# Tuning a minibinder against an isoprenoid pathway enzyme

The target was 2-C-methyl-D-erythritol 2,4-cyclodiphosphate synthase from Haemophilus ducreyi, an enzyme of the non-mevalonate route to isoprenoids.

Target sequence: MIRIGHGFDVHAFGEKRPLIIGGVTIPYHTGFIAHSDGDVALHALTDALLGAAALGDIGKLFPDTDQQYKNIDSRKLLIEAYRQVQTKGYQISNIDITIIAQAPKMRPHIDNMRQLIANDLNCDIDQINIKATTTEKLGFTGRGEGIACEAVALLSKKTV

Starting 64-residue minibinder: QRYSNEEMRALLARFLAEGDEDKLIAKASQFAERGGDVEIVRAYARRMKDEEDKRNMLAWVASR

Backbone model:
């Protein structure tokens, strides 16, 4: 049995904090406006995993009104969401992530993001793909106002 | 992996010589995030060829 999930997230730039995407700090002059660390890639991935397992979305599991999640490391949210996915008897088949950003450049950081995610989810790096694209200076991403991210996750039933 | 200051200088110098600024960015930023000497990062970022990447690295170092 195969299940598919999709996640989408957007964060605006504007706070003096580290820019963190895919668990990796990316050198830049600004970070995101967010209650957690604002990791748009891990948030999209978390939603994809929850969607594939029919567990709702990140906001249901980790409400932004809850003070325990203020400035939380989004890797902790990802790990907990996947634990619930595994409790339902599913495991990752593969993941594909698209980061939509005019700046900064993502290419130097992609392999580190893949490694961190594979480690957090206890799977092979070959199961995690990450790619980046601009919107050709069009729209809010093209104006450098923020970053969008999409994630797709494929789950399979655990074999005993 | 943790690198000493001397090991990091050697590594970043190699990436500059090879023209691999993507690896420079990745290793230098990781080094600084793990408590490494940001002056090493600043020194090697100043030698980068790509102006946008250099600007982002230097702005990040300055904000730390």
């Amino acid at each position: 049995m195969i299940r598919i999930g999709h996640g989408f997230d957007v964060h605006a730039f504007g706070e003096k904090r580290p820019l963190i995407i895919g668990g990796v700090t990316i050198p830049y002059h600004t970070g995101f406006i967010a209650h957690s660390d604002g990791d748009v890639a891990l948030h999209a991935l978390t939603d994809a995993l929850l969607g594939a397992a029919a567990l709702g979305d990140i906001g249901k599991l980790f409400p932004d009104t809850d003070q325990q999640y203020k400035n939380i490391d989004s890797r902790k949210l990802l790990i907990e969401a996947y634990r619930q996915v595994q409790t339902k008897g599913y495991q990752i088949s593969n993941i594909d992530i698209t980061i939509i950003a005019q700046a900064p450049k993502m290419r130097p950081h992609i392999d580190n993001m893949r490694q961190l995610i594979a480690n957090d989810l206890n799977c092979d790096i070959d199961q995690i793909n990450i790619k980046a694209t601009t919107t050709e200076k069009l729209g809010f991403t093209g104006r450098g106002e923020g970053i969008a991210c999409e994630a797709v996750a494929l789950l399979s039933k655990k074999t005993v | 992996q943790r690198y000493s200051n001397e090991e990091m200088r050697a590594l970043l110098a190699r990436f500059l010589a090879e023209g691999d600024e993507d690896k420079l960015i990745a290793k230098a930023s990781q080094f600084a995030e793990r408590g490494g000497d940001v002056e090493i990062v600043r020194a090697y970022a100043r030698r980068m060829k790509d102006e946008e990447d250099k600007r982002n690295m230097l702005a990040w170092v300055a904000s730390r």

The site consisted mostly of target loops, one bearing T25, P27, Y28 and H29, and another bearing K105 and P108, near the helical residue N112. The binder faced it with its second and fourth helices. All structures and binding outcomes here were computed, and none was measured. Each trial was compared with the parent, meaning the best design up to that point, and a parent was replaced only when a variant improved on it.

## Trial 1: E33Q

E33Q was predicted to be deleterious. In binder helix 2, E33 had rested against the target's T25 and hydrogen-bonded to it. The uncharged glutamine bonded to the backbone of target G23 and T25 and touched V24 and T25, so the contacts offered no obvious reason for the setback.

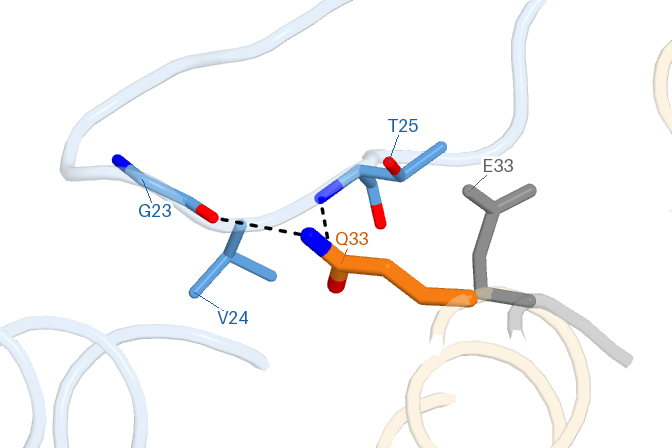
E33Q beside target G23, V24 and T25, with the old side chain gray, the new one orange and target residues blue. Dashes in these pictures mark polar contacts in a single prediction; the description keeps to bonds found in a majority of the models.

## Trial 2: N56V

The prediction for N56V was neutral. N56, in helix 4, had lain against the target's Y28, whereas valine only grazed P27. Binder A59 also lost contact with target H29, and binder W60 with target T25. Those losses were apparently tolerable, but the starting design remained the parent.

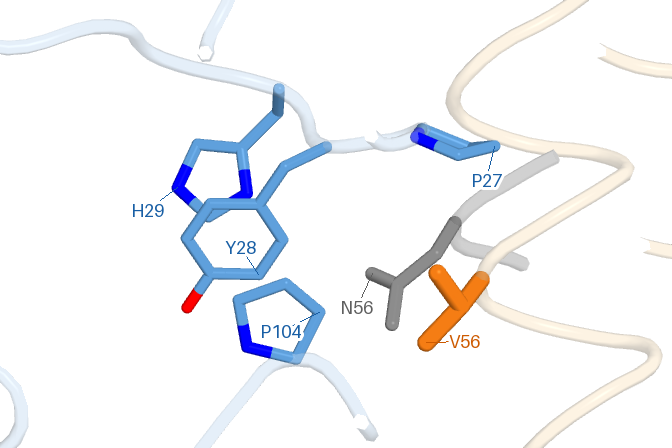
N56V with target P27, Y28, H29 and P104.

## Trial 3: N5Y

N5Y was predicted to be deleterious. Neither asparagine nor tyrosine at this helix 1 position made lasting contact with the target, leaving the result unexplained by the interface.

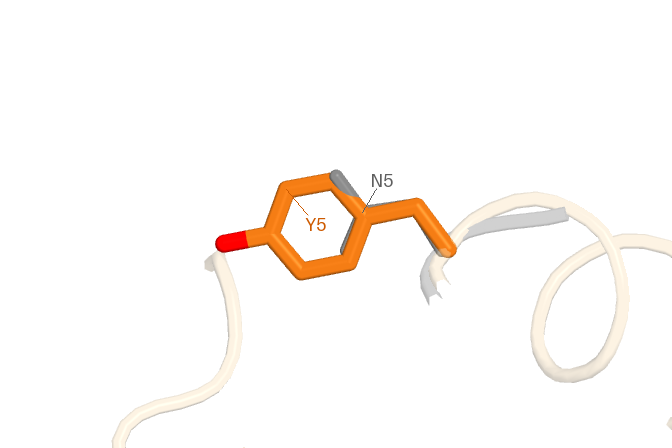
N5Y, with no target residue near enough to draw.

## Trial 4: D22A, E33Q, A59V

Together, D22A, E33Q and A59V were predicted to be strongly deleterious. In helix 2, alanine preserved D22's contact with target P108 but could not form its salt bridge to K105, which gained binder D50 as a partner. Q33 touched target T25 without a hydrogen bond, and V59, in helix 4, still met H29. The lost polar interactions may have mattered, though no single mutation could be blamed.

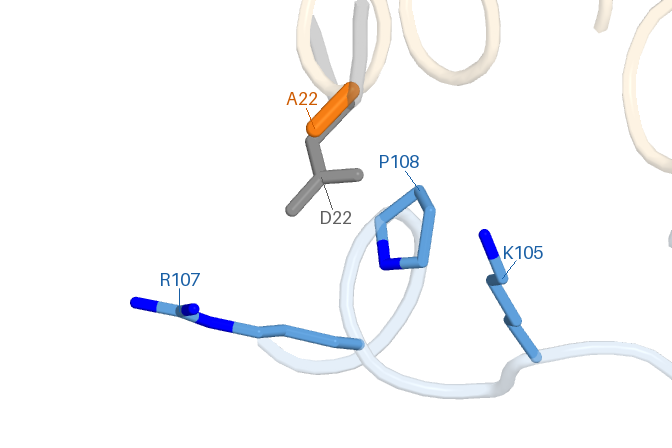
D22A with target K105, R107 and P108.

## Trial 5: I25M, A26D, D53N

I25M, A26D and D53N made a strongly deleterious set, with no reliable binding arrangement predicted. In the parent, I25 and A26 of helix 2 sat against target P108, while D53 of helix 4 formed a salt bridge with K105. Putting a charge beside a nonpolar proline ring, or removing one beside lysine, could have been costly, but the new contacts were too uncertain to tell.

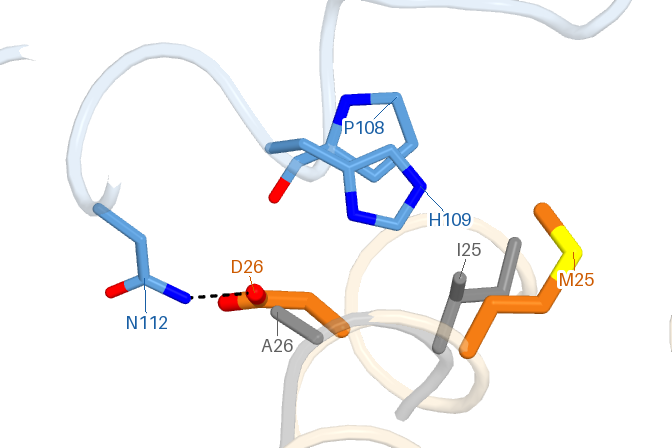
A26D and I25M with target P108, H109 and N112.

## Trial 6: A32V, R34N

A32V with R34N was predicted to be neutral. Both helix 2 positions stayed clear of the target before and after, consistent with the lack of effect. Neither mutation was kept.

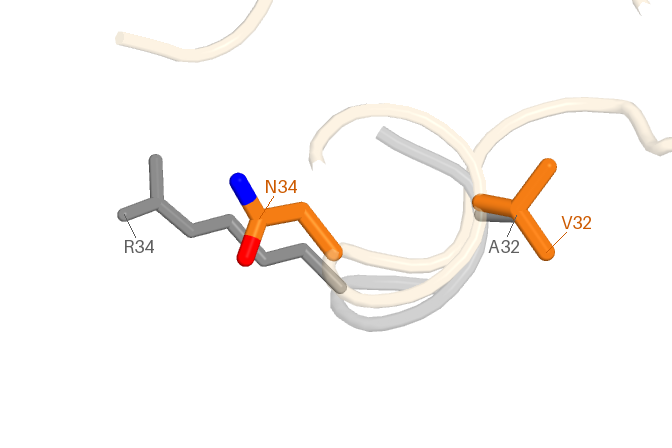
A32V and R34N, with no target residue within drawing range.

## Trial 7: I25W, E33Y, D53N

The combination of I25W, E33Y and D53N was predicted to be deleterious, and the binder docked differently. Position 25 left the target's P108 for T25, I26 and P27. Position 33 left target T25 for K16, R17 and P18, hydrogen-bonding to R17. N53 lay against target P27 in place of the K105 salt bridge. The large aromatics may have fitted the original arrangement poorly, and the new contacts evidently did not compensate.

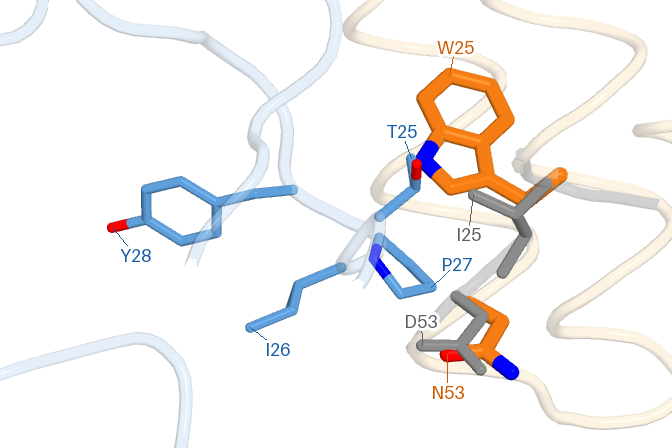
I25W and D53N with target T25, I26, P27 and Y28, the old binder being overlaid on the new pose.

## Trial 8: A26T, Q30K, E52G

A26T, Q30K and E52G were jointly predicted to be strongly deleterious, and the binder could not be placed with confidence. Previously, A26 had met target P108, while Q30 in helix 2 and E52 in helix 4 had brushed target N112 and A103, respectively. Branched threonine might have crowded the proline, or glycine might have loosened its helix, but these remained guesses.

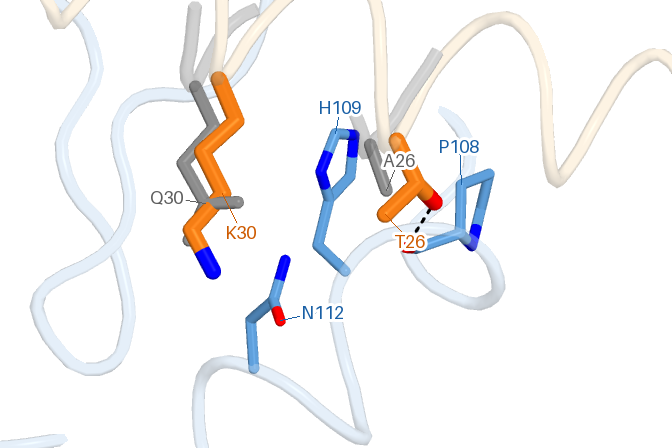
A26T and Q30K with target P108, H109 and N112.

## Trial 9: D22Y, A59N

Pairing D22Y with A59N was predicted to be deleterious. Tyrosine lay across target K105, R107 and P108 but gave up D22's salt bridge, and binder D50 again paired with K105. N59 lost alanine's contact with target H29. This basic patch may prefer an acid at position 22, although the two mutations were not separated.

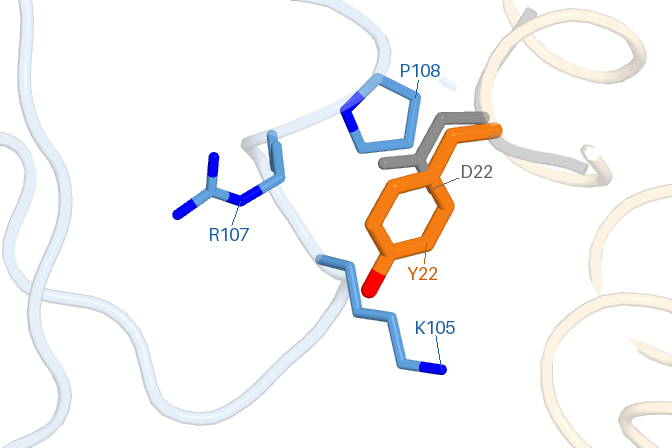
D22Y with target K105, R107 and P108.

## Trial 10: S63M

S63M was predicted to be beneficial. Serine, near the end of helix 4, had made no persistent target contact, but methionine reached K16, R17 and H29. Its long, flexible side chain probably suited the histidine ring and the nonpolar stems of lysine and arginine. This design became the parent.

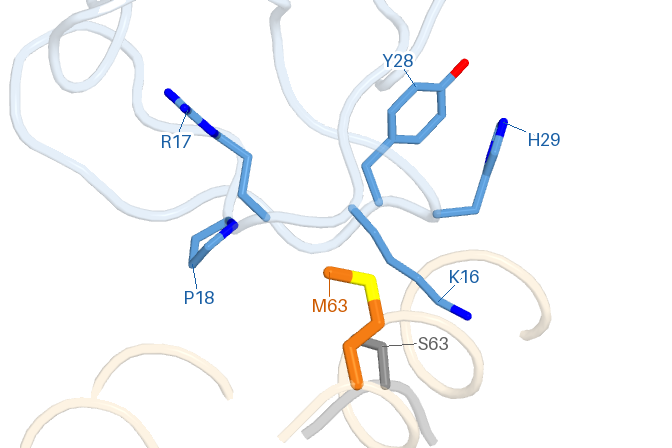
S63M with target K16, R17, P18, Y28 and H29.

## Trial 11: A59E

For A59E, the predicted effect was deleterious. Glutamate touched the target's H29, as alanine had, but gained no salt bridge or hydrogen bond to the target. Partly shielding an unpaired charge from water may have carried a cost.

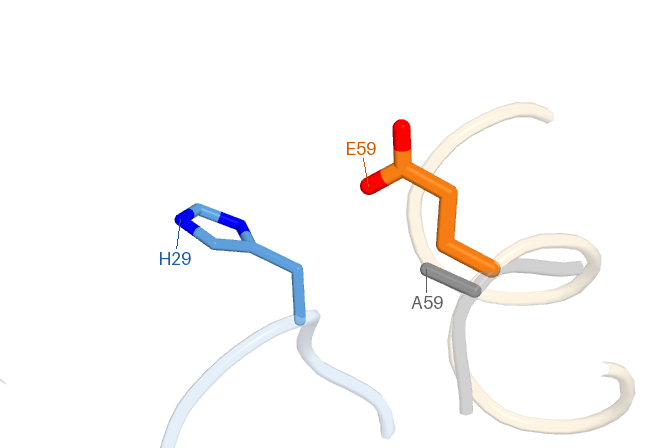
A59E with target H29.

## Trial 12: N56Y

N56Y was predicted to be strongly deleterious. Tyrosine retained the contact with target Y28 and added P104, while a hydrogen bond that the current parent made from Q30 to target N112 disappeared. Since valine had been tolerated here, the bulky ring may have nudged the binder out of place.

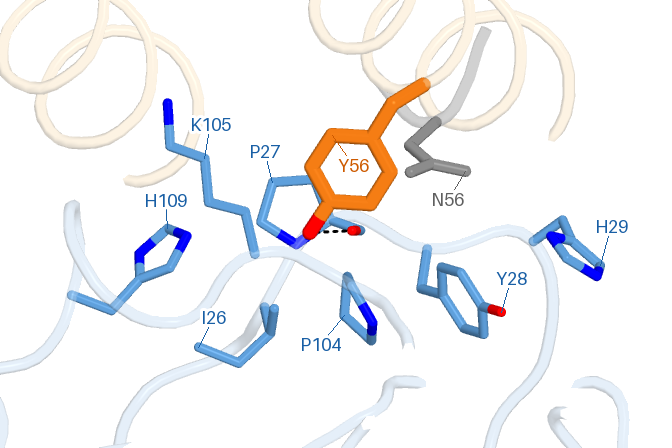
N56Y with target I26, P27, Y28, H29, P104, K105 and H109.

## Trial 13: A26G

A26G came out neutral in the prediction. Without alanine's methyl group against target P108, position 26 only skimmed P108, H109 and N112, and binder Q30 lost its hydrogen bond to N112. The methyl thus seemed dispensable, but the parent was unchanged.

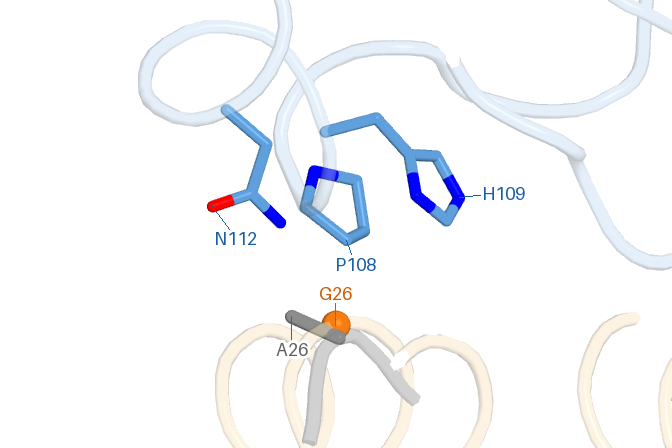
A26G with target P108, H109 and N112.

## Trial 14: E33Q, A59E

Combining E33Q and A59E was predicted to be strongly deleterious. Q33 maintained both the contact and the hydrogen bond with target T25, and E59 still touched H29. Each mutation had been unfavorable alone, and their costs may have accumulated, though the contacts did not show why.

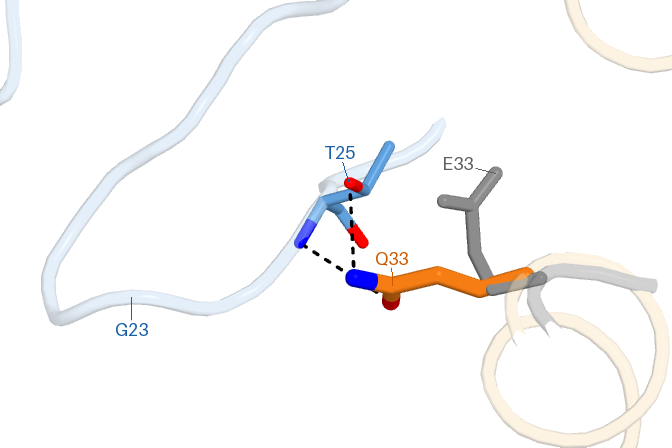
E33Q with target G23 and T25.

## Trial 15: Q30L, E33Q, A59E

Q30L, E33Q and A59E together were predicted to be neutral. Leucine exchanged Q30's hydrogen bond to target N112 for a glancing touch. Q33 bonded to the backbone of target G23 and T25 and met V24 and T25, while E59 stayed on H29. Binder I25 gained target P27, the backbone of binder A26 bonded to N112, and binder D53 lost its close contact with K105.

Only Q30L distinguished this variant from trial 14, so leucine offset a large penalty in this background, perhaps by letting helix 2 settle differently. The parent nevertheless stayed.

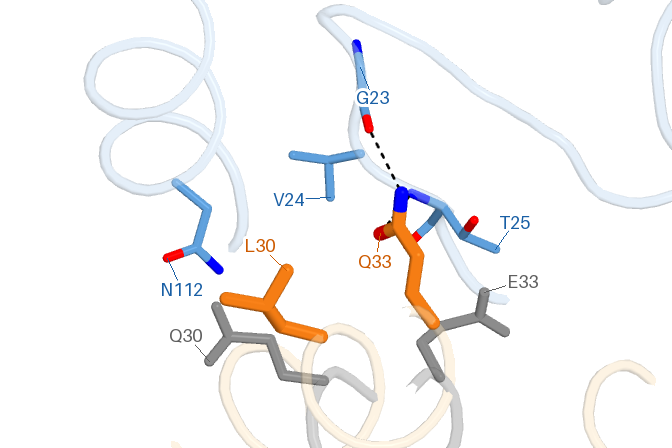
E33Q and Q30L with target G23, V24, T25 and N112.

## Trial 16: A26G, E33Q, R64L

The set of A26G, E33Q and R64L was predicted to be beneficial. G26 traded alanine's contact with target P108 for light touches on P108, H109 and N112. Q33 kept its hold on target T25, adding V24 and hydrogen bonds to the G23 and T25 backbone. Position 64, at the binder's tail, remained off the target, and binder D53 lost close contact with K105.

Glycine may have helped glutamine find a better fit, but R64L was never tried alone, so credit could not be assigned. All three mutations passed into the new parent.

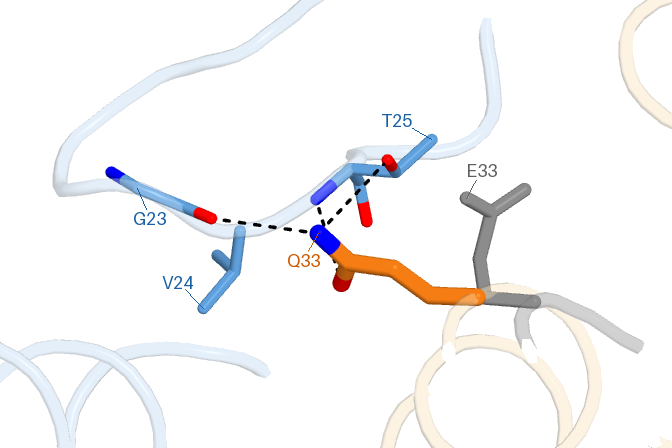
E33Q with target G23, V24 and T25.

## Trial 17: Q30L, A32I

Q30L plus A32I was predicted to be beneficial. Leucine nestled against target N112, replacing glutamine's hydrogen bond, while position 32 remained out of contact. Binder S29 gained a hydrogen bond to the target's T25 backbone, and the binder's Q33 stopped resting against T25. A small adjustment of helix 2 seemed plausible, echoing trial 15, although A32I could also have contributed. Both mutations were carried forward.

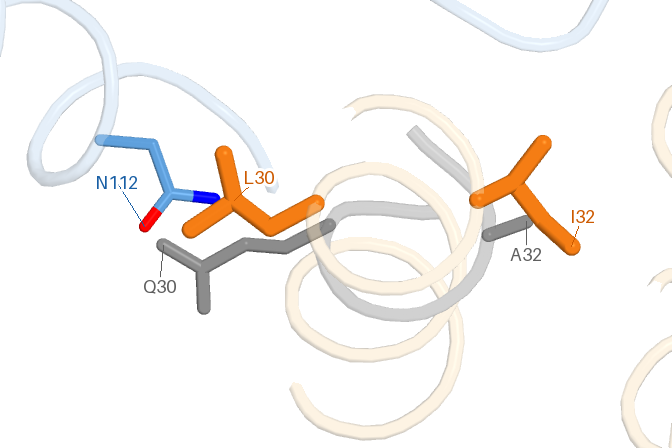
Q30L and A32I with target N112.

## Trial 18: N56R

A strongly deleterious effect was predicted for N56R. Arginine touched target Y28 just as asparagine had. Taken with the valine and tyrosine results, this suggested limited room at position 56, and the positive charge near target K105 may have added to the cost.

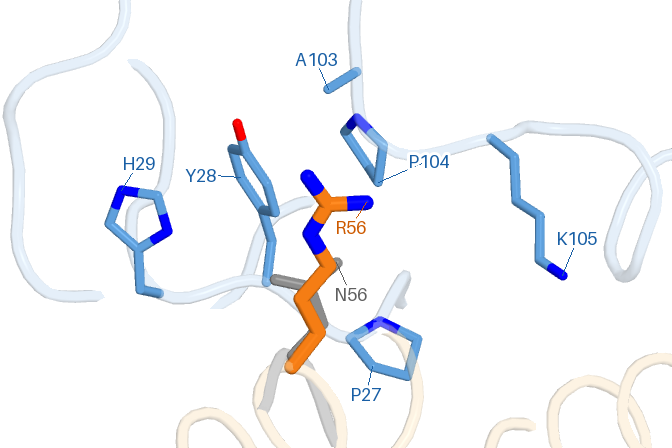
N56R with target P27, Y28, H29, A103, P104 and K105.

## Trial 19: Q33R, A59V

Q33R with A59V was predicted to be strongly deleterious. Arginine lost glutamine's hydrogen bonds to the target's G23 and T25 backbone and its contact with V24, and it approached the likewise positive R75. V59 still met target H29. Lost bonds and repulsion were plausible causes, though valine's share was unknown.

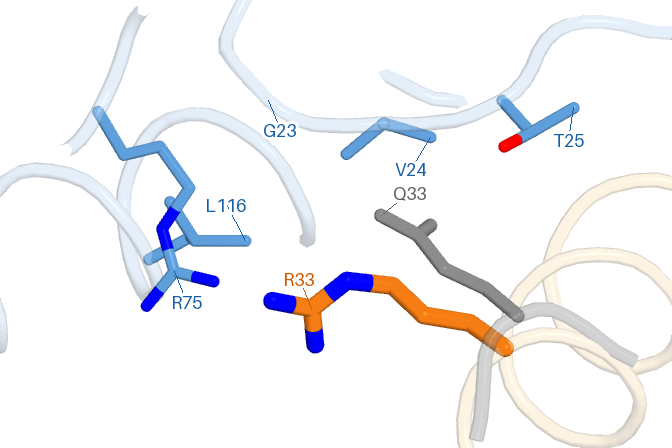
Q33R with target G23, V24, T25, R75 and L116.

## The resulting design

The best design came from trial 17 and carried A26G, Q30L, A32I, E33Q, S63M and R64L. It was predicted to be a large improvement on the start, with a confidently modelled interface.

Final sequence: QRYSNEEMRALLARFLAEGDEDKLIGKASLFIQRGGDVEIVRAYARRMKDEEDKRNMLAWVAML

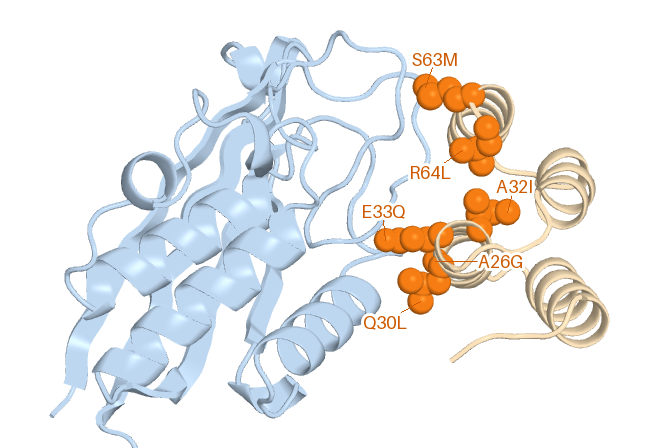
The whole final complex, with the target pale blue, the binder pale orange and side chains that differ from the start as orange spheres.

## What this target wants

Along binder helix 2, the predictions favored an acid at position 22, paired with target K105 and R107, and an aliphatic I25 against P27 and P108. Position 26 suited a very small residue, with the glycine backbone bonding to target N112 and binder L30 resting on that same asparagine. The polar S29 and Q33 bonded to the backbone of the target's G23–T25 stretch, although glutamine was favored only alongside other mutations.

Along helix 4, the favored design retained acidic D53 for target K105, a compact residue at 56 beside Y28, and alanine at 59 beside H29. Binder M57 and W60 supplied nonpolar contact with target P27, though neither was varied. The clearest single predicted gain came from a long, nonpolar methionine at 63, reaching target K16, R17 and H29.

The predictions argued against large side chains at binder position 56 and, in most backgrounds, glutamate at 59. More tentatively, because these came only in combinations, they disfavored removing the acids at 22 and 53, placing aspartate or threonine at 26, aromatics at 25 and 33, and arginine at 33 near the target's R75.